Scientist: The target is a RelE/ParE family toxin from a type II toxin-antitoxin system of Pseudomonadota: MTLEPVSGAAKRAFDKLPKDAKEDFAKALQDVMNGRTPSMDFNPLNDLGKGIKGVIELKINGSPAYRTVYVAKFNNKVYLLHAFTKTTNGVDKQAMSVVVKRYKEIPK

The starting nanobody, numbered sequentially along its chain, is: EVQLVESGGGLVQAGGSLRLSCAASGSISNFLLMGWYRQAPGKQRVVVASIARDGSIYYSNSVKGRFTISRDNAKNTVYLQMNSLKPEDTAVYYCWLRYESGDSYWGQGTQVTVSS

Predicted starting complex, target first:
């Protein structure tokens, strides 16, 4: 599998994370690209709307907490959709709306 | 559509063991990723253990060394062996499967209660 940001905006969101968070997410994404389970805490996101499948949120817990959202697609590609600092104790509705928007930008 | 049914939960004393089962109504031989999650009262659902098609396994730090995820493709069943149980393991346990198609399914959950 290969890793691609779905857009320049998705790449910029990931690039804004602190260096150590990016390194930890990169290791987990490497596992995903090799067809392995992520080597960190993760959560499947299945309530994002009709037709949205296979979206996974990687989680770095703590203070601060970080998230990276990806989807593994049928054609051996992993698409990076979003990355952000978690500032809420529940569902981050703004971040999830970005994920839904960028999911729709994945090439056919 | 696949249905997942968890079983094996119950009340157990600290230090005891339970084995959870997750029976799928369809084949699990073509799954991409499967796992066990738990949700304690007032908390978010979190991953406990996961297994990918290539056999790679993840355990959360809180259960590593005590819990074992496994599968039996012939029975379309995923297991979670839980040993050395602690009161903080008390939760509803859910299984989750993701197929190669991208379709995924949750079970209804099974209660595990660990008394001190």
């Amino acid at each position: 599998m290969t890793l691609e940001p779905v857009s320049g905006a998705a790449k910029r969101a990931f690039d804004k994370l602190p260096k150590d968070a990016k390194e930890d997410f990169a290791k987990a994404l490497q596992d995903v690209m090799n067809g392995r389970t992520p080597s960190m805490d993760f959560n499947p996101l299945n309530d994002l709307g009709k037709g949205i499948k296979g979206v996974i949120e990687l989680k770095i817990n703590g203070s601060p907490a970080y998230r990276t959202v990806y989807v593994a697609k049928f054609n051996n590609k992993v698409y990076l959709l979003h990355a952000f600092t978690k500032t809420t104790n529940g569902v981050d509705k703004q971040a999830m709306s970005v994920v839904v928007k960028r999911y729709k930008e994945i090439p056919k | 559509e696949v249905q997942l049914v968890e079983s094996g939960g119950g009340l157990v004393q600290a230090g005891g063991s339970l084995r959870l089962s997750c029976a799928a109504s369809g084949s699990i031989s073509n799954f991409l990723l499967m796992g066990w999650y738990r949700q304690a009262p007032g908390k978010q659902r979190v991953v406990v253990a996961s297994i990918a098609r290539d056999g790679s396994i993840y355990y959360s730090n809180s259960v590593k060394g005590r819990f074992t995820i496994s599968r039996d493709n012939a029975k379309n069943t995923v297991y979670l062996q839980m040993n050395s149980l602690k009161p903080e393991d008390t939760a509803v346990y859910y299984c989750w499967l993701r197929y190669e198609s991208g379709d995924s399914y949750w079970g209804q959950g099974t209660q595990v209660t660990v008394s001190s």

Where does it sit?

Colleague: Its CDR2 and framework cover the target's loop and strand from R36 to P44, while CDR3 reaches the target's K53, G54 and A72. Every structure and binding effect here is computed, not measured.

Scientist: With that design as the baseline, the first round changes S to G at position 50, D to F at 54 and S to Y at 104. What happens?

Colleague: It ranks far lower. In CDR2, S50 hydrogen-bonds to the target's T37 and D54 lies against its R36, while CDR3's S104 grazes its N46. Glycine removes a bonding hydroxyl and both aromatics add bulk, but the variant has no reliable placement to separate these effects.

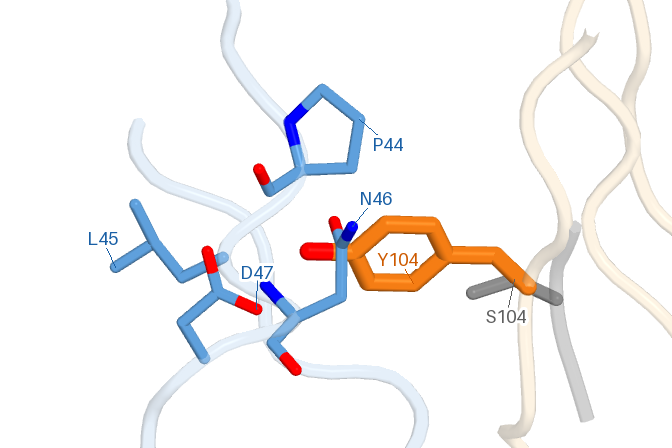
Position 104, S to Y, overlaid on the baseline pose near target P44 and N46, with the old side chain gray, the new orange and target residues blue. Only one of the repeated predictions is pictured each time, with dashes for its possible hydrogen bonds; the discussion ignores those that don't recur across predictions.

Scientist: What about S to D at position 56?

Colleague: A large predicted loss. This CDR2 serine rests against the target's R36 and hydrogen-bonds to the T37 backbone. An acid beside arginine sounds attractive, but aspartate cannot donate a hydrogen bond as serine can, which may matter more.

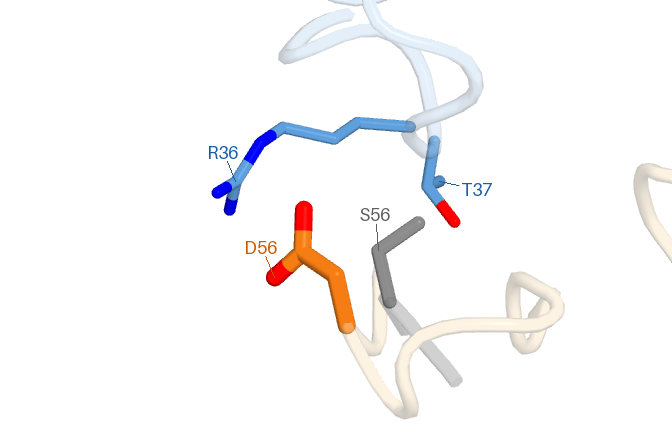
Position 56, S to D, beside target R36 and T37.

Scientist: And L to M at position 33?

Colleague: That ranks lower. CDR1's L33 sits against the target's T37 and F42. Methionine is also hydrophobic, but its flexible, unbranched chain may fill that space less well, and the pose becomes uncertain.

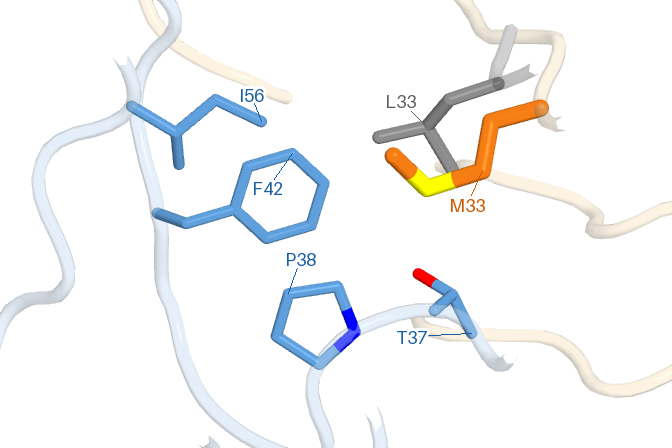
Position 33, L to M, near target T37 and F42.

Scientist: Next come L to I at position 33, D to S at 54 and Y to F at 58.

Colleague: Together they are predicted to be very harmful. CDR2's Y58 lies along the target's S39, M40 and D41 and hydrogen-bonds to the D41 backbone. Phenylalanine lacks its hydroxyl, though the altered branching at 33 or the missing charge at 54 could also contribute.

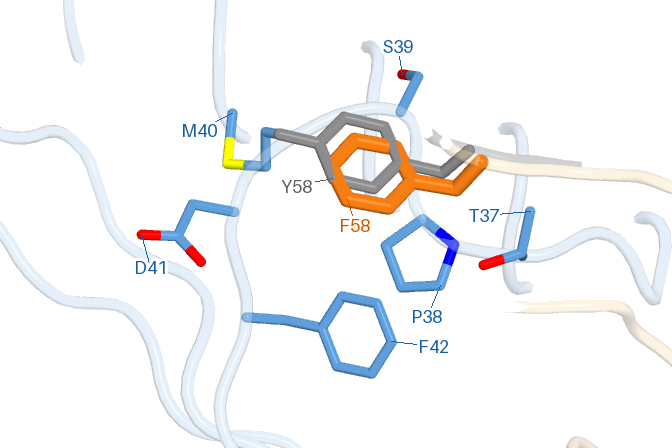
Position 58, Y to F, overlaid on the baseline pose along target S39, M40 and D41.

Scientist: How does S to G at position 56 fare?

Colleague: It ranks much lower. Glycine adds neither charge nor bulk, so the likely cost is losing serine's contact with the target's R36 and T37, or loosening CDR2.

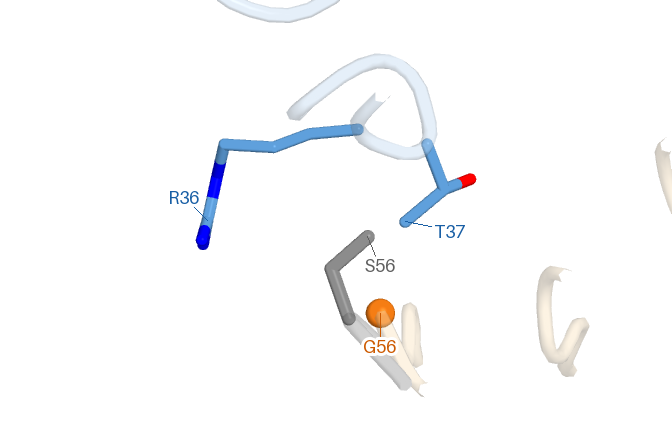
Position 56, S to G, overlaid on the baseline pose beside target R36 and T37.

Scientist: Suppose we change A to W at position 52, S to R at 56 and R to I at 98?

Colleague: The predicted loss is large. CDR2's A52 nestles against the target's R36 and T37, where tryptophan may not fit, and arginine at 56 brings like charge toward R36. Isoleucine also cannot reproduce the side-chain bonding of CDR3's R98, which reaches the target's A72 backbone. Any of these could be responsible.

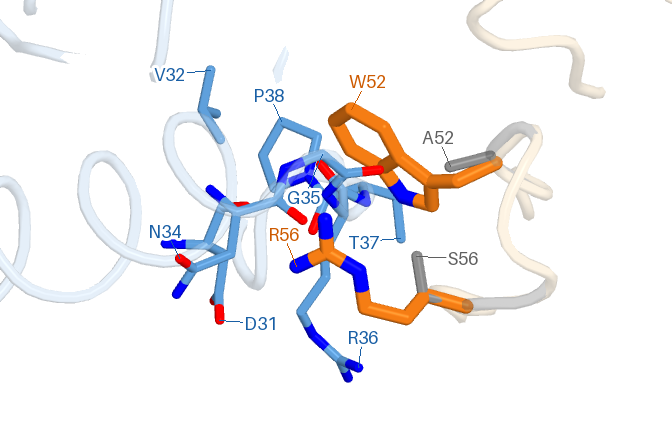
Positions 52, A to W, and 56, S to R, overlaid on the baseline pose near target G35, R36 and T37.

Scientist: Then A to L at position 52, S to D at 101 and G to A at 102?

Colleague: This set ranks far below the baseline. Leucine may crowd alanine's spot, while CDR3's S101 and G102 only brush the target around K53. With no dependable pose, the cause stays open.

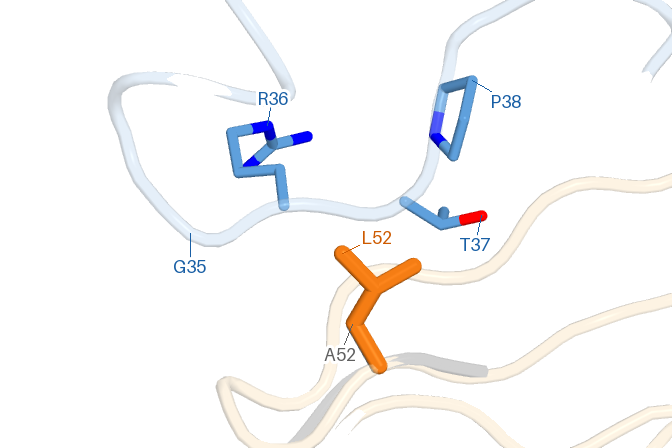
Position 52, A to L, overlaid on the baseline pose near target R36 and T37.

Scientist: What does L to H at position 33 do?

Colleague: It is predicted to be strongly harmful. A flat, polar ring is probably a poor substitute for leucine against the target's F42.

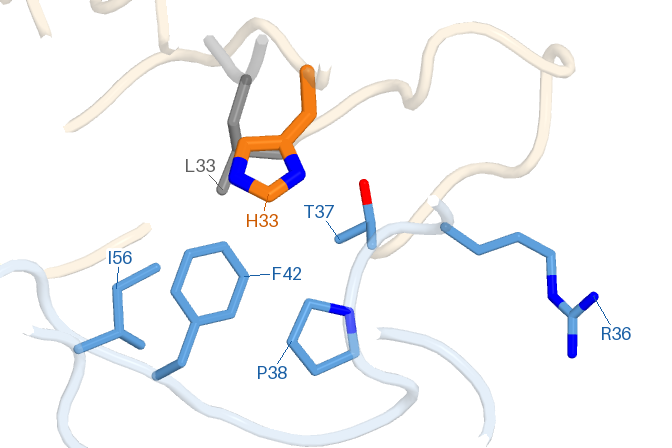
Position 33, L to H, near target T37, P38 and F42.

Scientist: Now take S to N at position 56, I to V at 57 and G to V at 102.

Colleague: They bring a large predicted loss. CDR2's I57 hardly meets the target's T37, but asparagine replaces a serine that has already proved sensitive. Branched valine might also strain CDR3 at 102, so blame cannot be assigned.

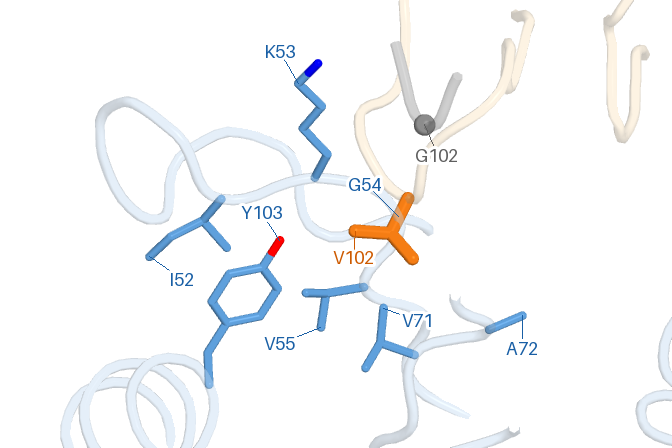
Position 102, G to V, overlaid on the baseline pose near target K53, G54 and A72.

Scientist: How about D to E at position 54, S to D at 56 and Y to F at 58?

Colleague: The ranking falls a long way. Aspartate at 56 was costly alone and may be enough to explain it. That tells us little about the longer acid beside the target's R36 or the missing hydroxyl near its D41.

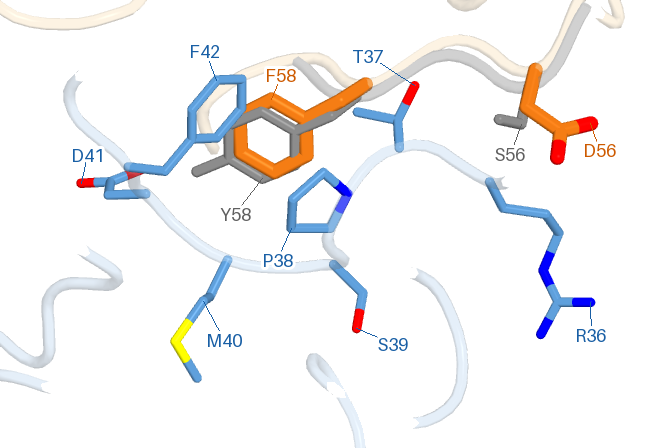
Positions 58, Y to F, and 56, S to D, along target R36 through F42.

Scientist: And G to N at position 102?

Colleague: That ranks higher and becomes the baseline. Glycine only skimmed the target's K53 and G54, whereas asparagine settles against both and hydrogen-bonds to the A72 backbone. Its amide seems well suited to exposed backbone. The binder's S101 also gains a backbone hydrogen bond with the target's K53, although the binder's R53 now approaches the like-charged target K73.

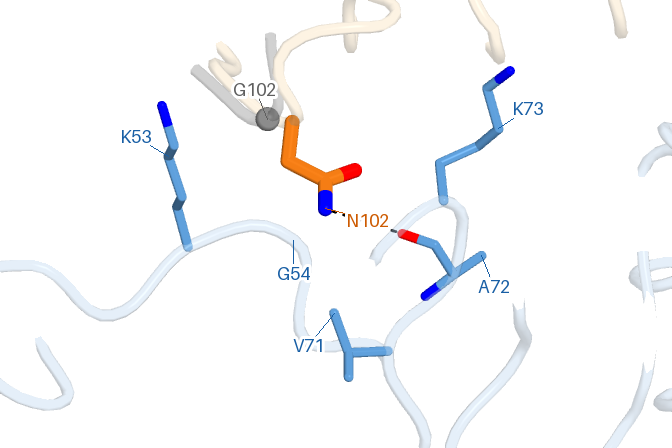
Position 102, G to N, near target K53, G54 and A72.

Scientist: From there, what about L to R at position 32, Y to L at 99 and D to E at 103?

Colleague: A large predicted loss. CDR1's L32 leans on the target's K73, which could repel arginine. In CDR3, Y99 has no lasting target contact, while D103 forms a salt bridge with the target's K53. The variant cannot be placed reliably, and the three effects are entangled.

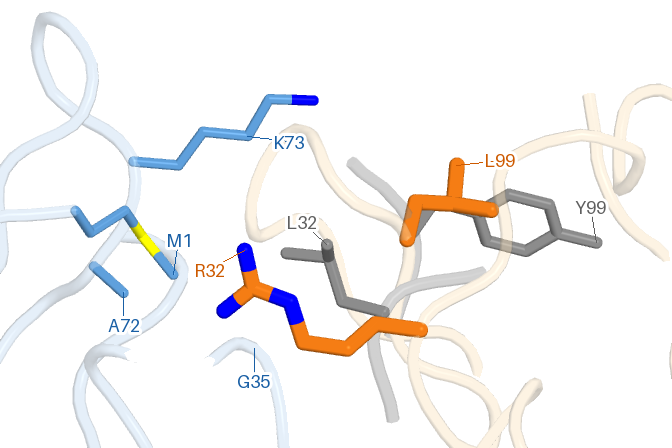
Positions 32, L to R, and 99, Y to L, with target A72 and K73.

Scientist: And L to R at position 32 alone?

Colleague: It also ranks far lower. In this baseline, trading a hydrophobic contact for positive charge near the target's K73 is a plausible cause.

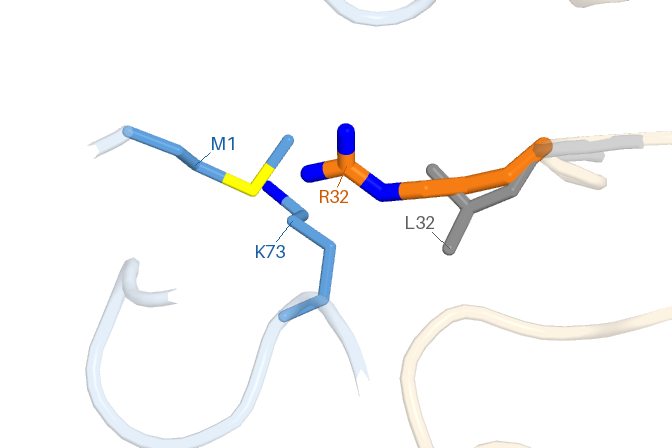
Position 32, L to R, overlaid on the baseline pose near target M1 and K73.

Scientist: What about R to L at position 98?

Colleague: It is predicted to do substantial harm. R98 now hydrogen-bonds to the target's G54 backbone. Leucine's side chain cannot, and perhaps nothing here compensates.

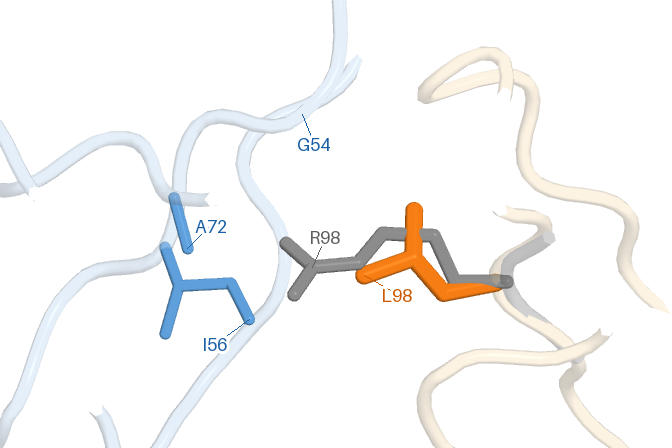
Position 98, R to L, overlaid on the baseline pose near target G54, I56 and A72.

Scientist: Next is N to P at position 102.

Colleague: That ranks well below the baseline. Proline lacks the amide that presumably reaches the target's A72 backbone, and its ring may distort CDR3.

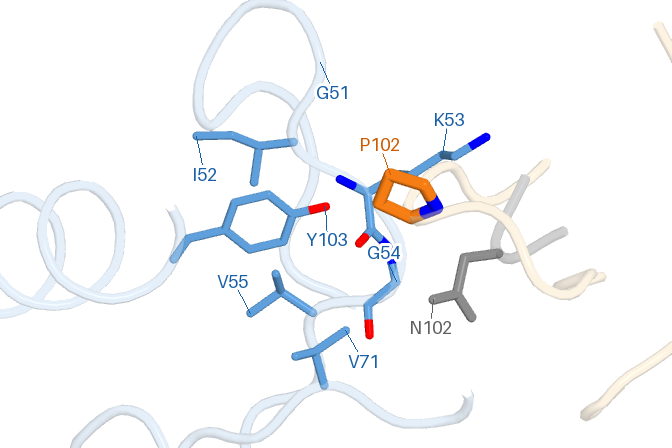
Position 102, N to P, overlaid on the baseline pose near target K53 and G54.

Scientist: What of L to I at position 33, A to L at 52 and R to S at 98?

Colleague: The result is a large predicted loss. The first two disturb the fit around the target's T37, and serine is probably too short to reach its G54. None is isolated here.

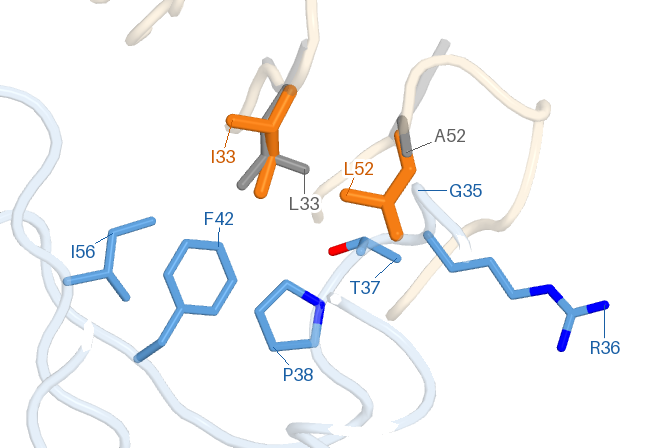
Positions 52, A to L, and 33, L to I, overlaid on the baseline pose near target R36, T37 and F42.

Scientist: And L to R at position 32, R to L at 98 and D to E at 103?

Colleague: A large predicted gain, so all three enter the baseline. R32 gives up leucine's contact with the target's K73 and just grazes A72. L98 loses arginine's hydrogen bond and lightly touches the target's G54 and I56. The longer E103 keeps the salt bridge to the target's K53 and also lies against it.

Elsewhere, the binder's W96 regains contact with the target's F42, and N102 adds a backbone-to-backbone hydrogen bond with the target's G54. The binder's R53 leaves the target's K73, while S101 loses its bond. CDR3 may be reseating, but the contacts don't fully explain why two changes that lose separately help in this combination.

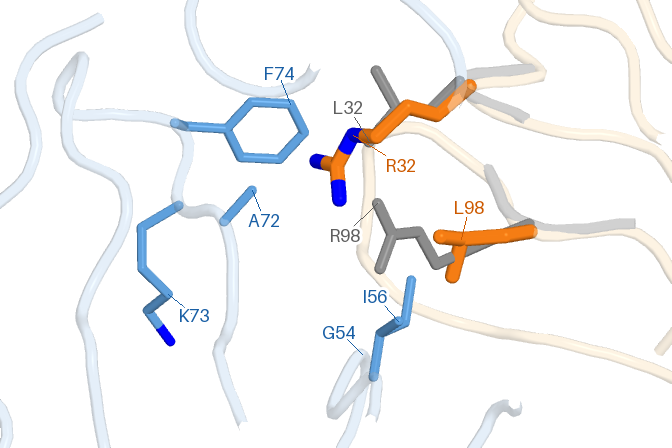
Positions 98, R to L, and 32, L to R, near target G54, I56, A72 and K73.

Scientist: Then L to I at position 33, S to L at 50 and E to G at 100?

Colleague: That ranks far lower. L33 now touches the target's T37, P38 and F42, and leucine at 50 would remove the hydroxyl bonding to T37 while adding bulk. CDR3's E100 makes no steady target contact, though glycine could loosen the loop. Their shares are unknown.

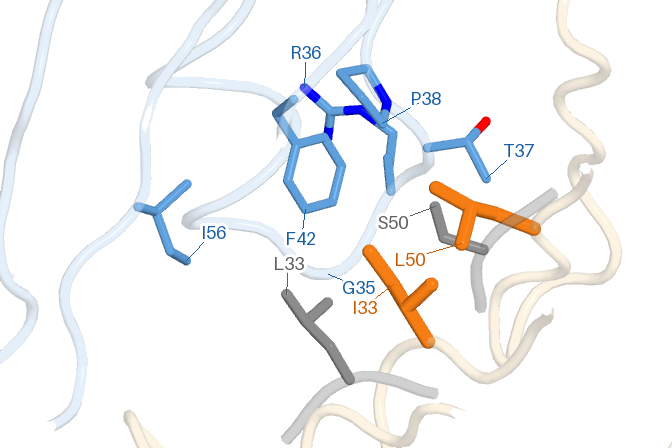
Positions 33, L to I, and 50, S to L, near target T37, P38 and F42.

Scientist: Which design is best overall?

Colleague: The one carrying R32, L98, N102 and E103. It ranks far above the start, with a confidently predicted interface: EVQLVESGGGLVQAGGSLRLSCAASGSISNFRLMGWYRQAPGKQRVVVASIARDGSIYYSNSVKGRFTISRDNAKNTVYLQMNSLKPEDTAVYYCWLLYESNESYWGQGTQVTVSS

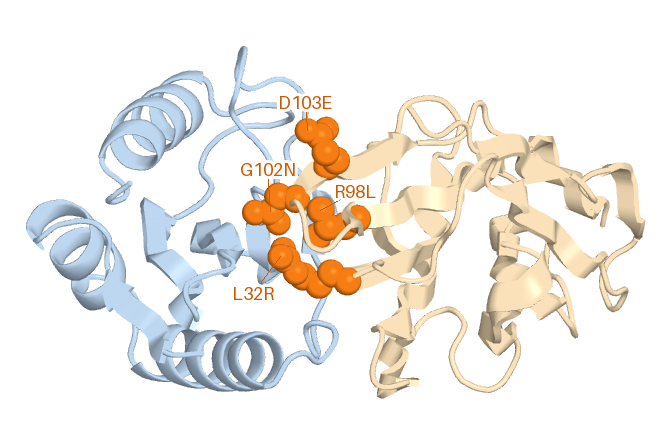
The final complex, with the target pale blue, the binder pale orange and side chains that differ from the start as orange spheres.

Scientist: So what does this target want from a binder?

Colleague: The predictions favor hydrophobic and aromatic cover for the target's F42 and P44, supplied by the binder's L33, Y37, V47, W96 and W106. Along the target's R36 to D41, they favor keeping the binder's small A52, its D54, and hydrogen-bonding S50, S56 and Y58. Of these, only 33 and 56 were changed alone, and both preferred their original residue.

Around the target's K53, G54 and A72, they favor an amide at binder position 102 and an acid at 103, with glutamate accompanying R32 and L98 as a set. They argue against introducing R32 or L98 alone, against proline at 102 and, less certainly, against bulk at 50 or 52.